Antibody substitutions against a bacterial aromatic ring hydroxylase

The surface this antibody covers takes in a helix, neighbouring strands and the loops beside them, with acidic and basic side chains close together. It belongs to a bacterial aromatic ring hydroxylase, possibly just one domain of the enzyme. All the structures and binding outcomes here come from computation, and none has been measured.

Target sequence: MAPTTAAVLEALKQVYDPEIPVDVVNLGLVYDVTIEDGVVRIKMTTTSPGCPVGDYLAQEVERILGKLDGVEQVRVEFVWDPPWSPELMSAHGRKSLGWG

Starting antibody Fv: VH: QVQLTESGPGLVAPSQSLSITCTVSGFSLSSFDIHWVRQPPGKGLEWLVVIDYNDKKGYNSALKSRLSISKDNSKSQVFLKMNSLQTDDTAMYYCARGNTMRYWGQGTTLTVSS VL: DIELTQSPATLSVTPGDSVSLSCRASQSNPFFLHWYQQKSHESPRLLIKYGDHLASGIPSRFSGSGSGTDFTLSINSVETEDFGMYFCQQSSLMRNTFGGGTKLEIK

This is the structural model for those sequences.
């Protein structure tokens, strides 16, 4: 049985940015989730474009989502339009950094 | 439902080229990675190459100079070519699907012999 | 490429025994480790993915553990259908490597 979008997003909270100690969901890095026939596709960004952090994040996303029931292929697409900004963080993410 | 089927020439002379095809059904090649793996008789598994859903490719570094991979999404086929065959290329050749290789074909035997 | 060394090469056991198979990597990161079973005249079967996660349909007597360079596949109470070859496999940045395998055979 395929996972729900909610289950995917909840699982993605286990993936942390290597530079900012906030998970990718609360940091606002996840732009889209598509689930079809055992394939989970994630559109996401990084806090800094064009650096090797993307490879690290893609591997962590695969490790976490690949363990969900019904997931056979994880696809991660990095996008930078719109560019990430601190305004994309959730209230929880801001609180965990002490920004209030 | 999901099936992968390898087909190839069976017997090839040394110094010739191998061309084998993985024909898939029950899924789209635009959605999944496909791997090639071989196994010489009585020996272990050797990973050869992957082509991902977006046509990006990764190769076994020791064999890269002799390998090429391509696919035709409309025919649901993935093609493996290996040049300059030698007798130690004799093996069962498998294709397999996914980030982890959960679905495998039954394999096709290649014998390289004069 | 990362090299994987499996030990022992052969393990002879009686059904009901519990066993552990070792896979050691030549370097520690970044890669994922998976385990496969292969019975005579069959294609490999995925057992464990990402170090410790049972693949769909695999009995709970199989488990995976380890991190860094040292990984273990455990079979609690070996059954007669478990005899065959076991391979570990790493995946990293469009590159993959299999270990040399461990043969699990009846004593």
């Amino acid at each position: 049985m395929a996972p729900t979008t909610a289950a995917v997003l909840e699982a993605l909270k286990q993936v942390y940015d290597p530079e900012i100690p906030v998970d990718v969901v609360n940091l606002g890095l996840v732009y889209d989730v598509t689930i079809e026939d055992g394939v989970v596709r994630i559109k996401m960004t990084t806090t800094s474009p064009g650096c090797p952090v993307g490879d690290y994040l893609a591997q962590e996303v695969e490790r976490i989502l690949g363990k969900l029931d019904g997931v056979e292929q994880v696809r991660v697409e990095f996008v930078w339009d719109p560019p990430w900004s601190p305004e994309l963080m959730s209230a929880h993410g801001r609180k965990s950094l002490g920004w209030g | 439902q999901v099936q992968l089927t390898e087909s190839g020439p069976g017997l090839v002379a040394p110094s010739q080229s191998l061309s084998i095809t993985c024909t898939v059904s029950g899924f789209s090649l635009s959605s999944f990675d496909i791997h090639w793996v071989r196994q010489p008789p009585g020996k272990g598994l050797e990973w050869l190459v992957v082509i991902d859903y977006n046509d990006k490719k990764g190769y076994n570094s020791a064999l890269k100079s002799r390998l090429s991979i391509s696919k035709d999404n409309s025919k649901s086929q993935v093609f493996l070519k290996m040049n300059s065959l030698q007798t130690d290329d004799t093996a069962m050749y498998y294709c397999a699907r996914g980030n982890t290789m959960r679905y495998w074909g039954q394999g096709t035997t290649l014998t390289v012999s004069s | 490429d990362i090299e994987l060394t499996q030990s022992p090469a052969t393990l002879s056991v009686t059904p009901g025994d519990s066993v552990s198979l070792s896979c050691r990597a030549s370097q520690s990161n970044p890669f994922f480790l998976h385990w496969y079973q292969q019975k005579s005249h069959e294609s490999p079967r995925l057992l464990i993915k990402y170090g410790d996660h049972l693949a769909s349909g695999i009995p709970s007597r199989f488990s995976g553990s380890g991190s860094g360079t040292d990984f273990t596949l455990s079979i609690n109470s070996v059954e007669t259908e478990d005899f065959g070859m076991y391979f570990c496999q790493q995946s990293s940045l469009m590159r993959n490597t299999f270990g040399g395998g461990t043969k699990l055979e009846i004593k």

Numbering runs sequentially along each chain, with HC and LC marking the antibody's heavy and light chains. Initially the HC lies over the target's strands at Val39, Gln73 and Arg75 and reaches loop residue Glu72, while the LC covers the helix from Gln59 to Lys67. Each mutant is compared with the parent, the best design so far.

What happens with HC Ser31Phe + Tyr53Ser? The predicted effect is neutral. HC Phe31 packs against target Glu36, where serine made little contact, but HC Ser53 gives up the tyrosine's packing on target Arg75. HC Asp52 gains a salt bridge to that arginine, while HC Arg102 loses its bridge to target Glu72. Gains and losses may cancel, and the parent stays.

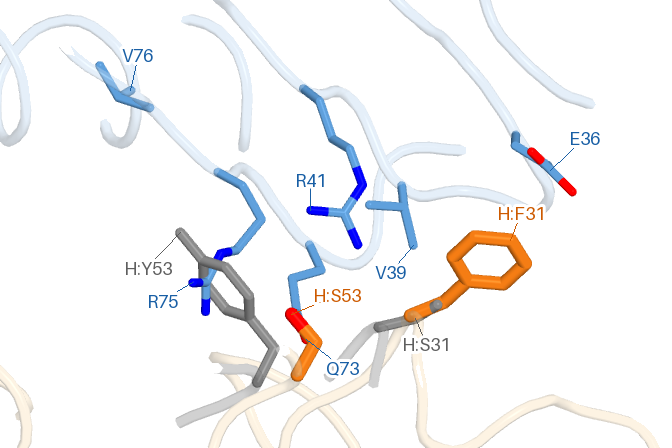
HC Ser31Phe + Tyr53Ser near target Glu36, Arg41 and Arg75, with old side chains gray, new ones orange and target residues blue. In every panel, a dashed line is a polar contact in that particular model; the text counts only contacts that most of the models share.

How does HC Phe32Asp + Asn99Ser fare? It is expected to hurt badly, and no reliable complex emerges. In the parent, HC Phe32 rests on target Val39 and Gln73, and HC Asn99 hydrogen-bonds to target Gln73 and the Val74 backbone. A charge may be unwelcome beside the valine, or serine too short to replace asparagine; the pair cannot tell us which.

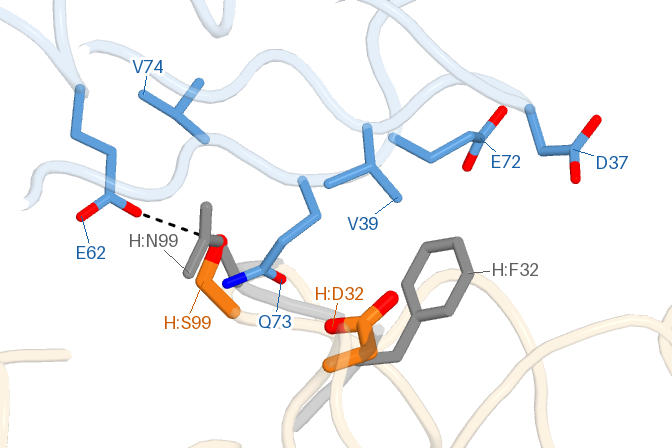
HC Phe32Asp + Asn99Ser beside target Val39, Glu62, Gln73 and Val74.

What about LC His53Lys + Leu93Ile? The predicted effect is positive, and this mutant becomes the parent. Like the histidine, LC Lys53 packs on target Lys67 and hydrogen-bonds to its backbone, but its long, charged side chain also forms a salt bridge with target Asp69. LC Ile93 packs on target Asp55 and Gln59, where leucine only grazed Gln59. Either substitution could contribute.

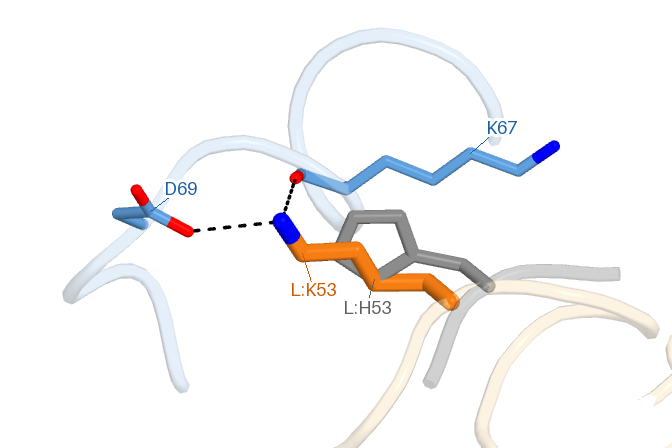
LC His53Lys with target Lys67 and Asp69.

Does LC Asn96Tyr make a difference? Predicted binding is essentially unchanged, so it is left behind. Neither residue at this CDR-L3 position holds a lasting contact with the target, and the added ring seems to have nothing to reach.

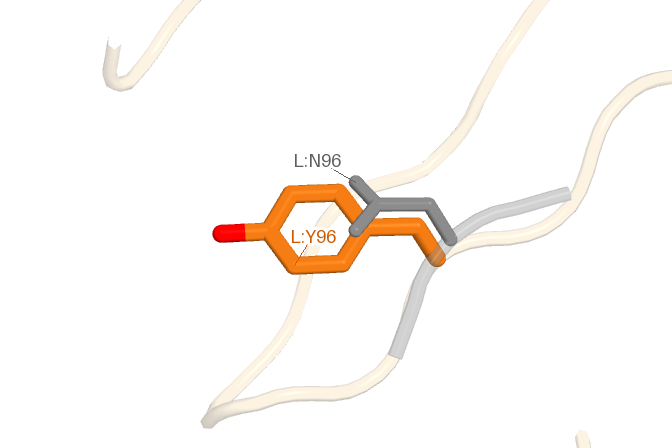
LC Asn96Tyr, with no target residue near enough to draw.

And LC Pro30Ala? The predicted effect is again neutral, and the parent stands. Both small side chains merely brush target Gln59, which suggests that the rigidity of proline matters little at this point in CDR-L1.

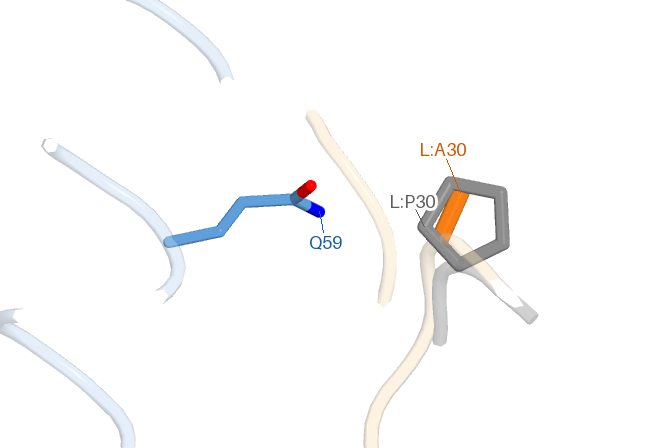
LC Pro30Ala near target Gln59.

What follows from HC Ser30Thr + LC Ile93Leu? It is expected neither to help nor to hurt, and is not adopted. HC Thr30 keeps the hydrogen bond to target Arg75, as one would expect of a bond made by the backbone. Restoring LC Leu93 gives up the packing on target Asp55 and Gln59 at no apparent cost. That points to LC Lys53 as the source of the earlier gain, unless the threonine is masking a loss.

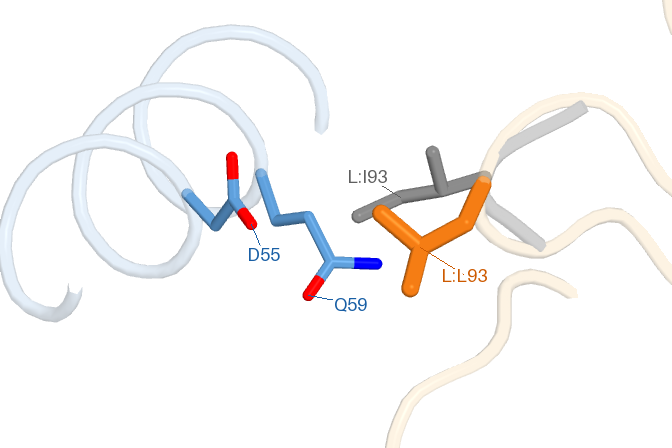
LC Ile93Leu near target Asp55 and Gln59.

Where does LC Lys53Asp + Ile93Thr take us? The predicted effect is negative. LC Asp53 still packs on target Lys67, but loses the hydrogen bond to its backbone and the salt bridge to target Asp69. LC Thr93 makes only glancing contact with target Gln59. Since leucine was just as distant and was tolerated, the likelier cause is the charge reversal, which puts one acid near another.

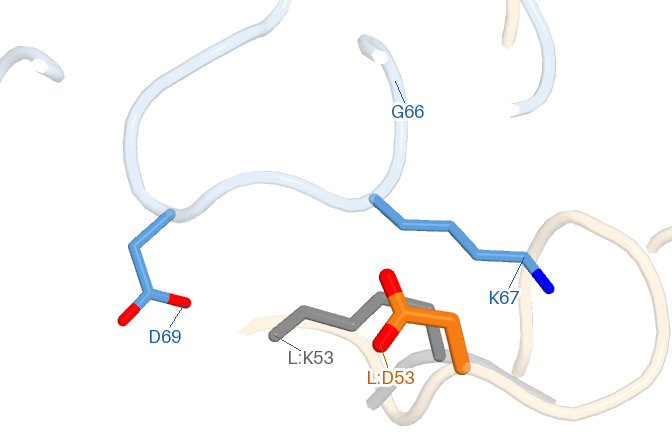
LC Lys53Asp beside target Gly66, Lys67 and Asp69.

What does LC Tyr50Phe do? It is expected to hurt. The ring still lies along the target helix, against Glu62, Arg63, Gly66 and Lys67, but without a hydroxyl it cannot hydrogen-bond to Glu62. LC Phe32 also loses its packing on that glutamate. Because only the hydroxyl is removed, this is good evidence that it contributes.

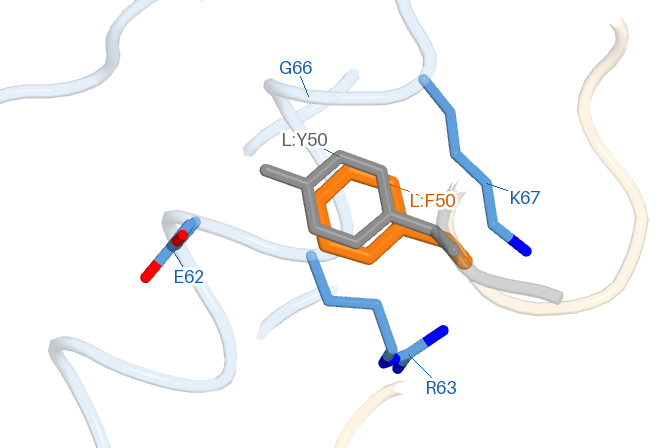
LC Tyr50Phe against target Glu62, Arg63, Gly66 and Lys67.

What becomes of HC Gly98Pro + Thr100Arg? The predicted effect is strongly negative, with no trustworthy placement of the antibody. The original residues only skim the target around Glu72, but they flank HC Asn99 and its hydrogen bonds to the strand. Proline restricts the backbone and arginine needs room, so either might distort this short CDR-H3.

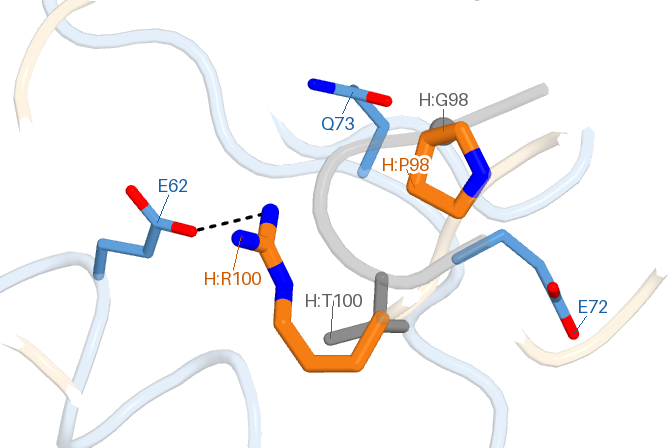
HC Gly98Pro + Thr100Arg near target Glu62, Glu72 and Gln73.

How about LC Tyr50His? This is expected to hurt a great deal. Histidine keeps a hydrogen bond to target Glu62 and packs on target Gly66 and Lys67, but no longer packs on the glutamate. Across the interface, HC Phe32 and Asp33 each lose a contact with target Gln73. Perhaps the shorter ring shifts how the whole antibody sits; the hydrogen bond alone is evidently not enough.

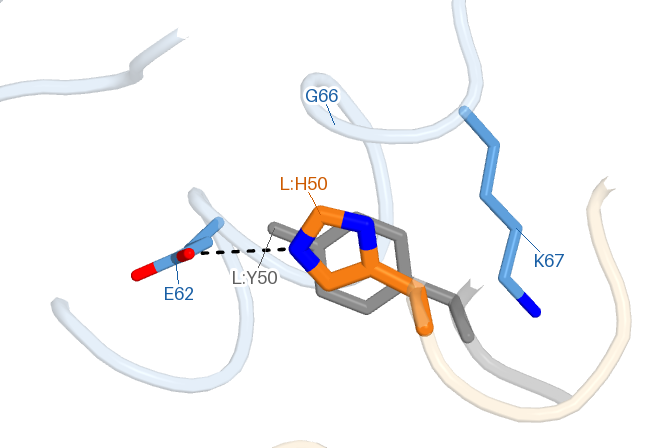
LC Tyr50His with target Glu62, Gly66 and Lys67.

What is the result of HC Tyr53His + Arg102Asn? Predicted binding holds level, and the parent is retained. HC His53 preserves the packing on target Arg75 and adds a hydrogen bond to it, while HC Asn102 gives up the salt bridge to target Glu72. Either that bridge is dispensable or the new contacts, including HC Phe32 against Glu72, make up for it.

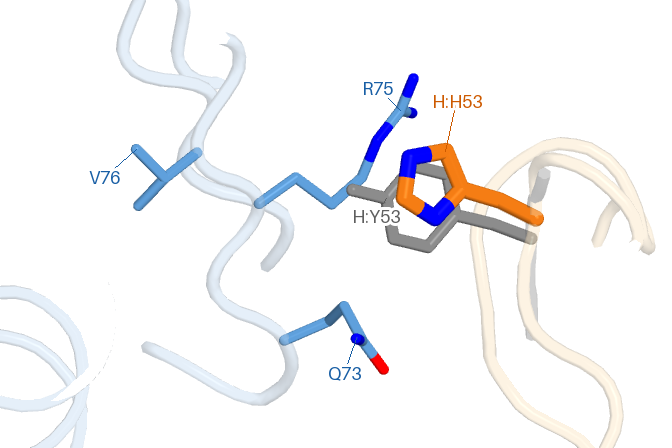
HC Tyr53His beside target Gln73, Arg75 and Val76.

What should we expect of LC Phe32Ser? It is expected to help, and it gives us a new parent. The phenylalanine packed on target Gln59, Glu62 and Arg63, whereas serine hardly reaches Arg63, which LC Tyr50 now packs against. The contacts do not readily explain the gain. One possibility is that a bulky, nonpolar ring suits this polar stretch of helix poorly.

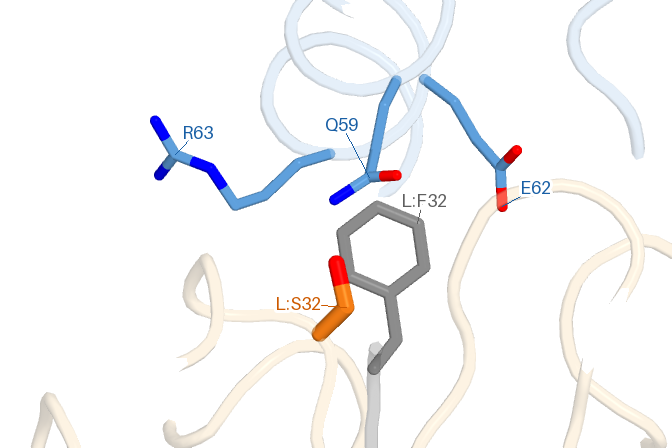
LC Phe32Ser facing target Gln59, Glu62 and Arg63.

How does LC Pro30Met + Gly51Glu compare? The predicted effect is positive, and both substitutions are carried forward. Proline was only loosely in touch with the helix, but the longer LC Met30 packs on target Asp55 and Tyr56. LC Glu51 forms a salt bridge with target Arg63, where glycine offered no side chain. LC Ser32 and the LC Ser91 backbone also gain hydrogen bonds to target Gln59. The helix appears more fully engaged, though we cannot divide the credit.

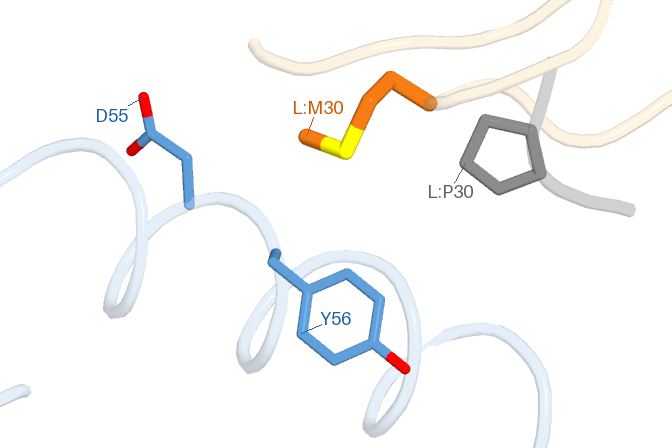
LC Pro30Met near target Asp55 and Tyr56, with the old binder overlaid on the new pose.

Does HC Ser31Asp + Phe32Tyr change the picture? The predicted effect is neutral, so the parent remains. HC Asp31 turns a faint contact into a salt bridge with target Arg75, and HC Tyr32 packs on target Val39, Glu72 and Gln73 just as phenylalanine does. A new charge pair need not pay, perhaps because both partners are already well solvated by water.

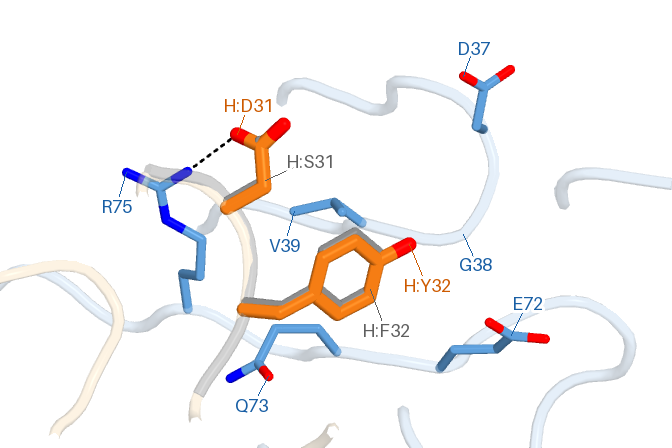
HC Ser31Asp + Phe32Tyr near target Val39, Glu72, Gln73 and Arg75.

What comes of HC Phe32Leu + Lys56Arg? The pair is expected to hurt. HC Leu32 touches the same target residues as phenylalanine, and neither residue at HC 56 has a stable contact. Around target Glu72, the HC Arg102 salt bridge gives way to contacts from HC Asn99 and Tyr103. The cause is not obvious from the contacts, although leucine may fill the space less well than a flat ring.

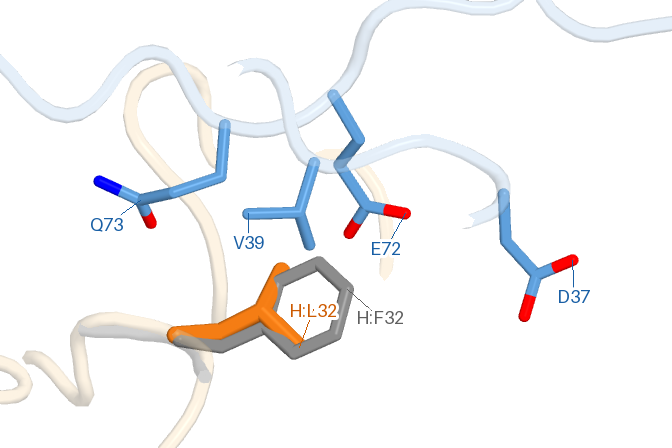
HC Phe32Leu with target Val39, Glu72 and Gln73.

What does HC Asp33Gly + Tyr53Asn bring? Its predicted effect is negative. HC Asp33 hydrogen-bonds to target Gln73 through both side chain and backbone, and glycine keeps neither interaction. HC Asn53 still packs on target Arg75. As position 53 has accepted serine and histidine in other pairs, the missing aspartate is the more plausible explanation.

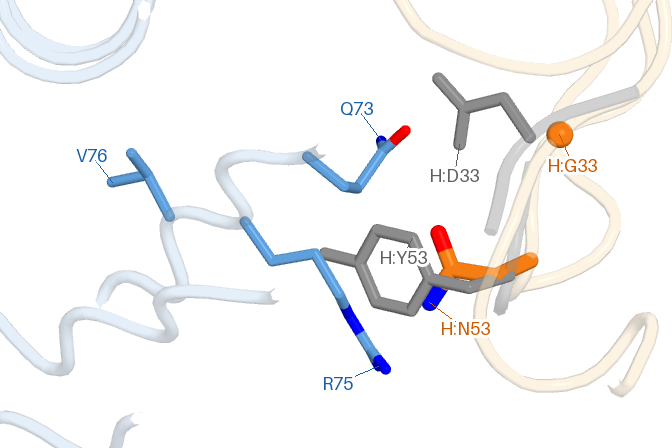
HC Asp33Gly + Tyr53Asn near target Gln73, Arg75 and Val76.

And HC Tyr53Met? Little change is predicted, and it is not taken up. The flexible methionine retains the packing on target Arg75 and extends to target Arg41 and Gln73, while the HC Ser30 backbone gains a hydrogen bond to Arg41. This position seems not to need a ring, and touching more residues brings no evident benefit.

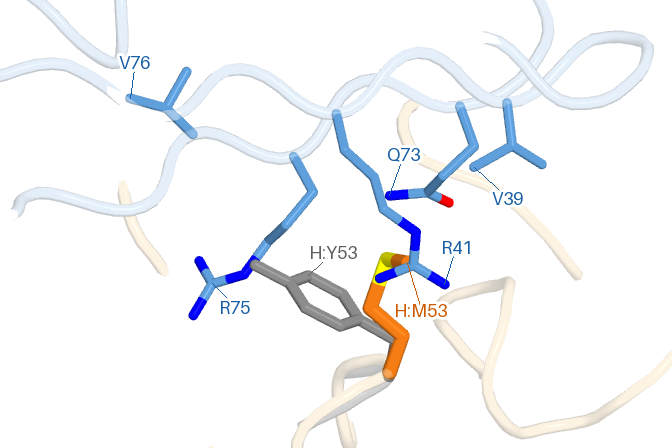
HC Tyr53Met among target Arg41, Gln73 and Arg75.

What do we get from HC Arg102Lys + LC Tyr50Asn? It is expected to hurt severely, leaving no dependable model of the complex. In the parent, HC Arg102 pairs with target Glu72, and LC Tyr50 spans the target helix from Glu62 to Lys67. Lysine keeps the charge at a position that tolerated asparagine in another pair, whereas the other replacements for LC Tyr50 were both costly. Suspicion therefore falls on the loss of the tyrosine.

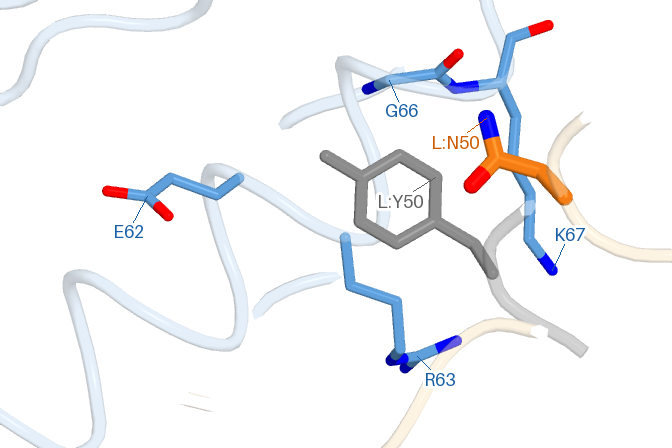
LC Tyr50Asn beside target Glu62, Arg63, Gly66 and Lys67.

The best design overall carries LC Pro30Met + Phe32Ser + Gly51Glu + His53Lys + Leu93Ile, with the HC unchanged. It is predicted to bind far better than the starting antibody, and its interface is modelled with confidence.

Final sequence: VH: QVQLTESGPGLVAPSQSLSITCTVSGFSLSSFDIHWVRQPPGKGLEWLVVIDYNDKKGYNSALKSRLSISKDNSKSQVFLKMNSLQTDDTAMYYCARGNTMRYWGQGTTLTVSS VL: DIELTQSPATLSVTPGDSVSLSCRASQSNMFSLHWYQQKSHESPRLLIKYEDKLASGIPSRFSGSGSGTDFTLSINSVETEDFGMYFCQQSSIMRNTFGGGTKLEIK

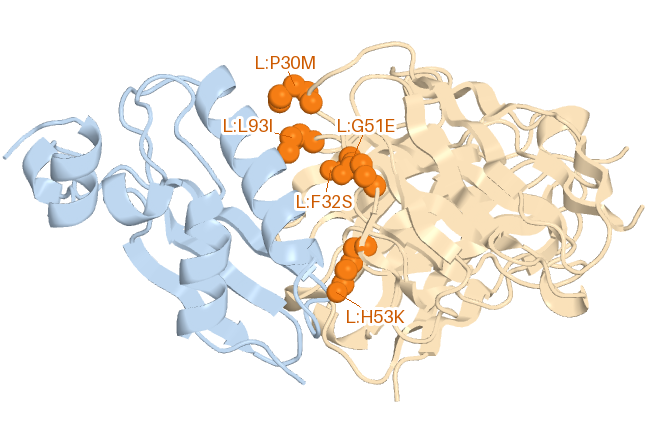
The final complex, with the target pale blue, the binder pale orange and the side chains that differ from the start as orange spheres.

So what does this target want from a binder? On the helix, the predictions favor tyrosine at LC 50, its ring lying along the surface and its hydroxyl reaching target Glu62. Around it they favor matched charges: LC Glu51 for target Arg63, the original LC Asp52 for target Lys67, and LC Lys53 for target Asp69. Small, polar serine is preferred to phenylalanine at LC 32, near target Gln59, and methionine at LC 30 reaches target Asp55 and Tyr56. The support for LC 30, 51 and 53 comes from paired substitutions, and LC 52 was never varied.

On the strands, the predictions favor keeping an aromatic ring at HC 32 over target Val39, with HC Asp33 and Asn99 hydrogen-bonding to target Gln73, though this too rests on pairs. HC 31 and 53 look permissive, and extra contacts with target Arg75 bring no predicted gain. The substitutions to avoid are those that replace LC Tyr50, put an acid near target Asp69, remove the ring at HC 32 or the polar contacts with target Gln73, or stiffen and crowd the loop around HC Asn99.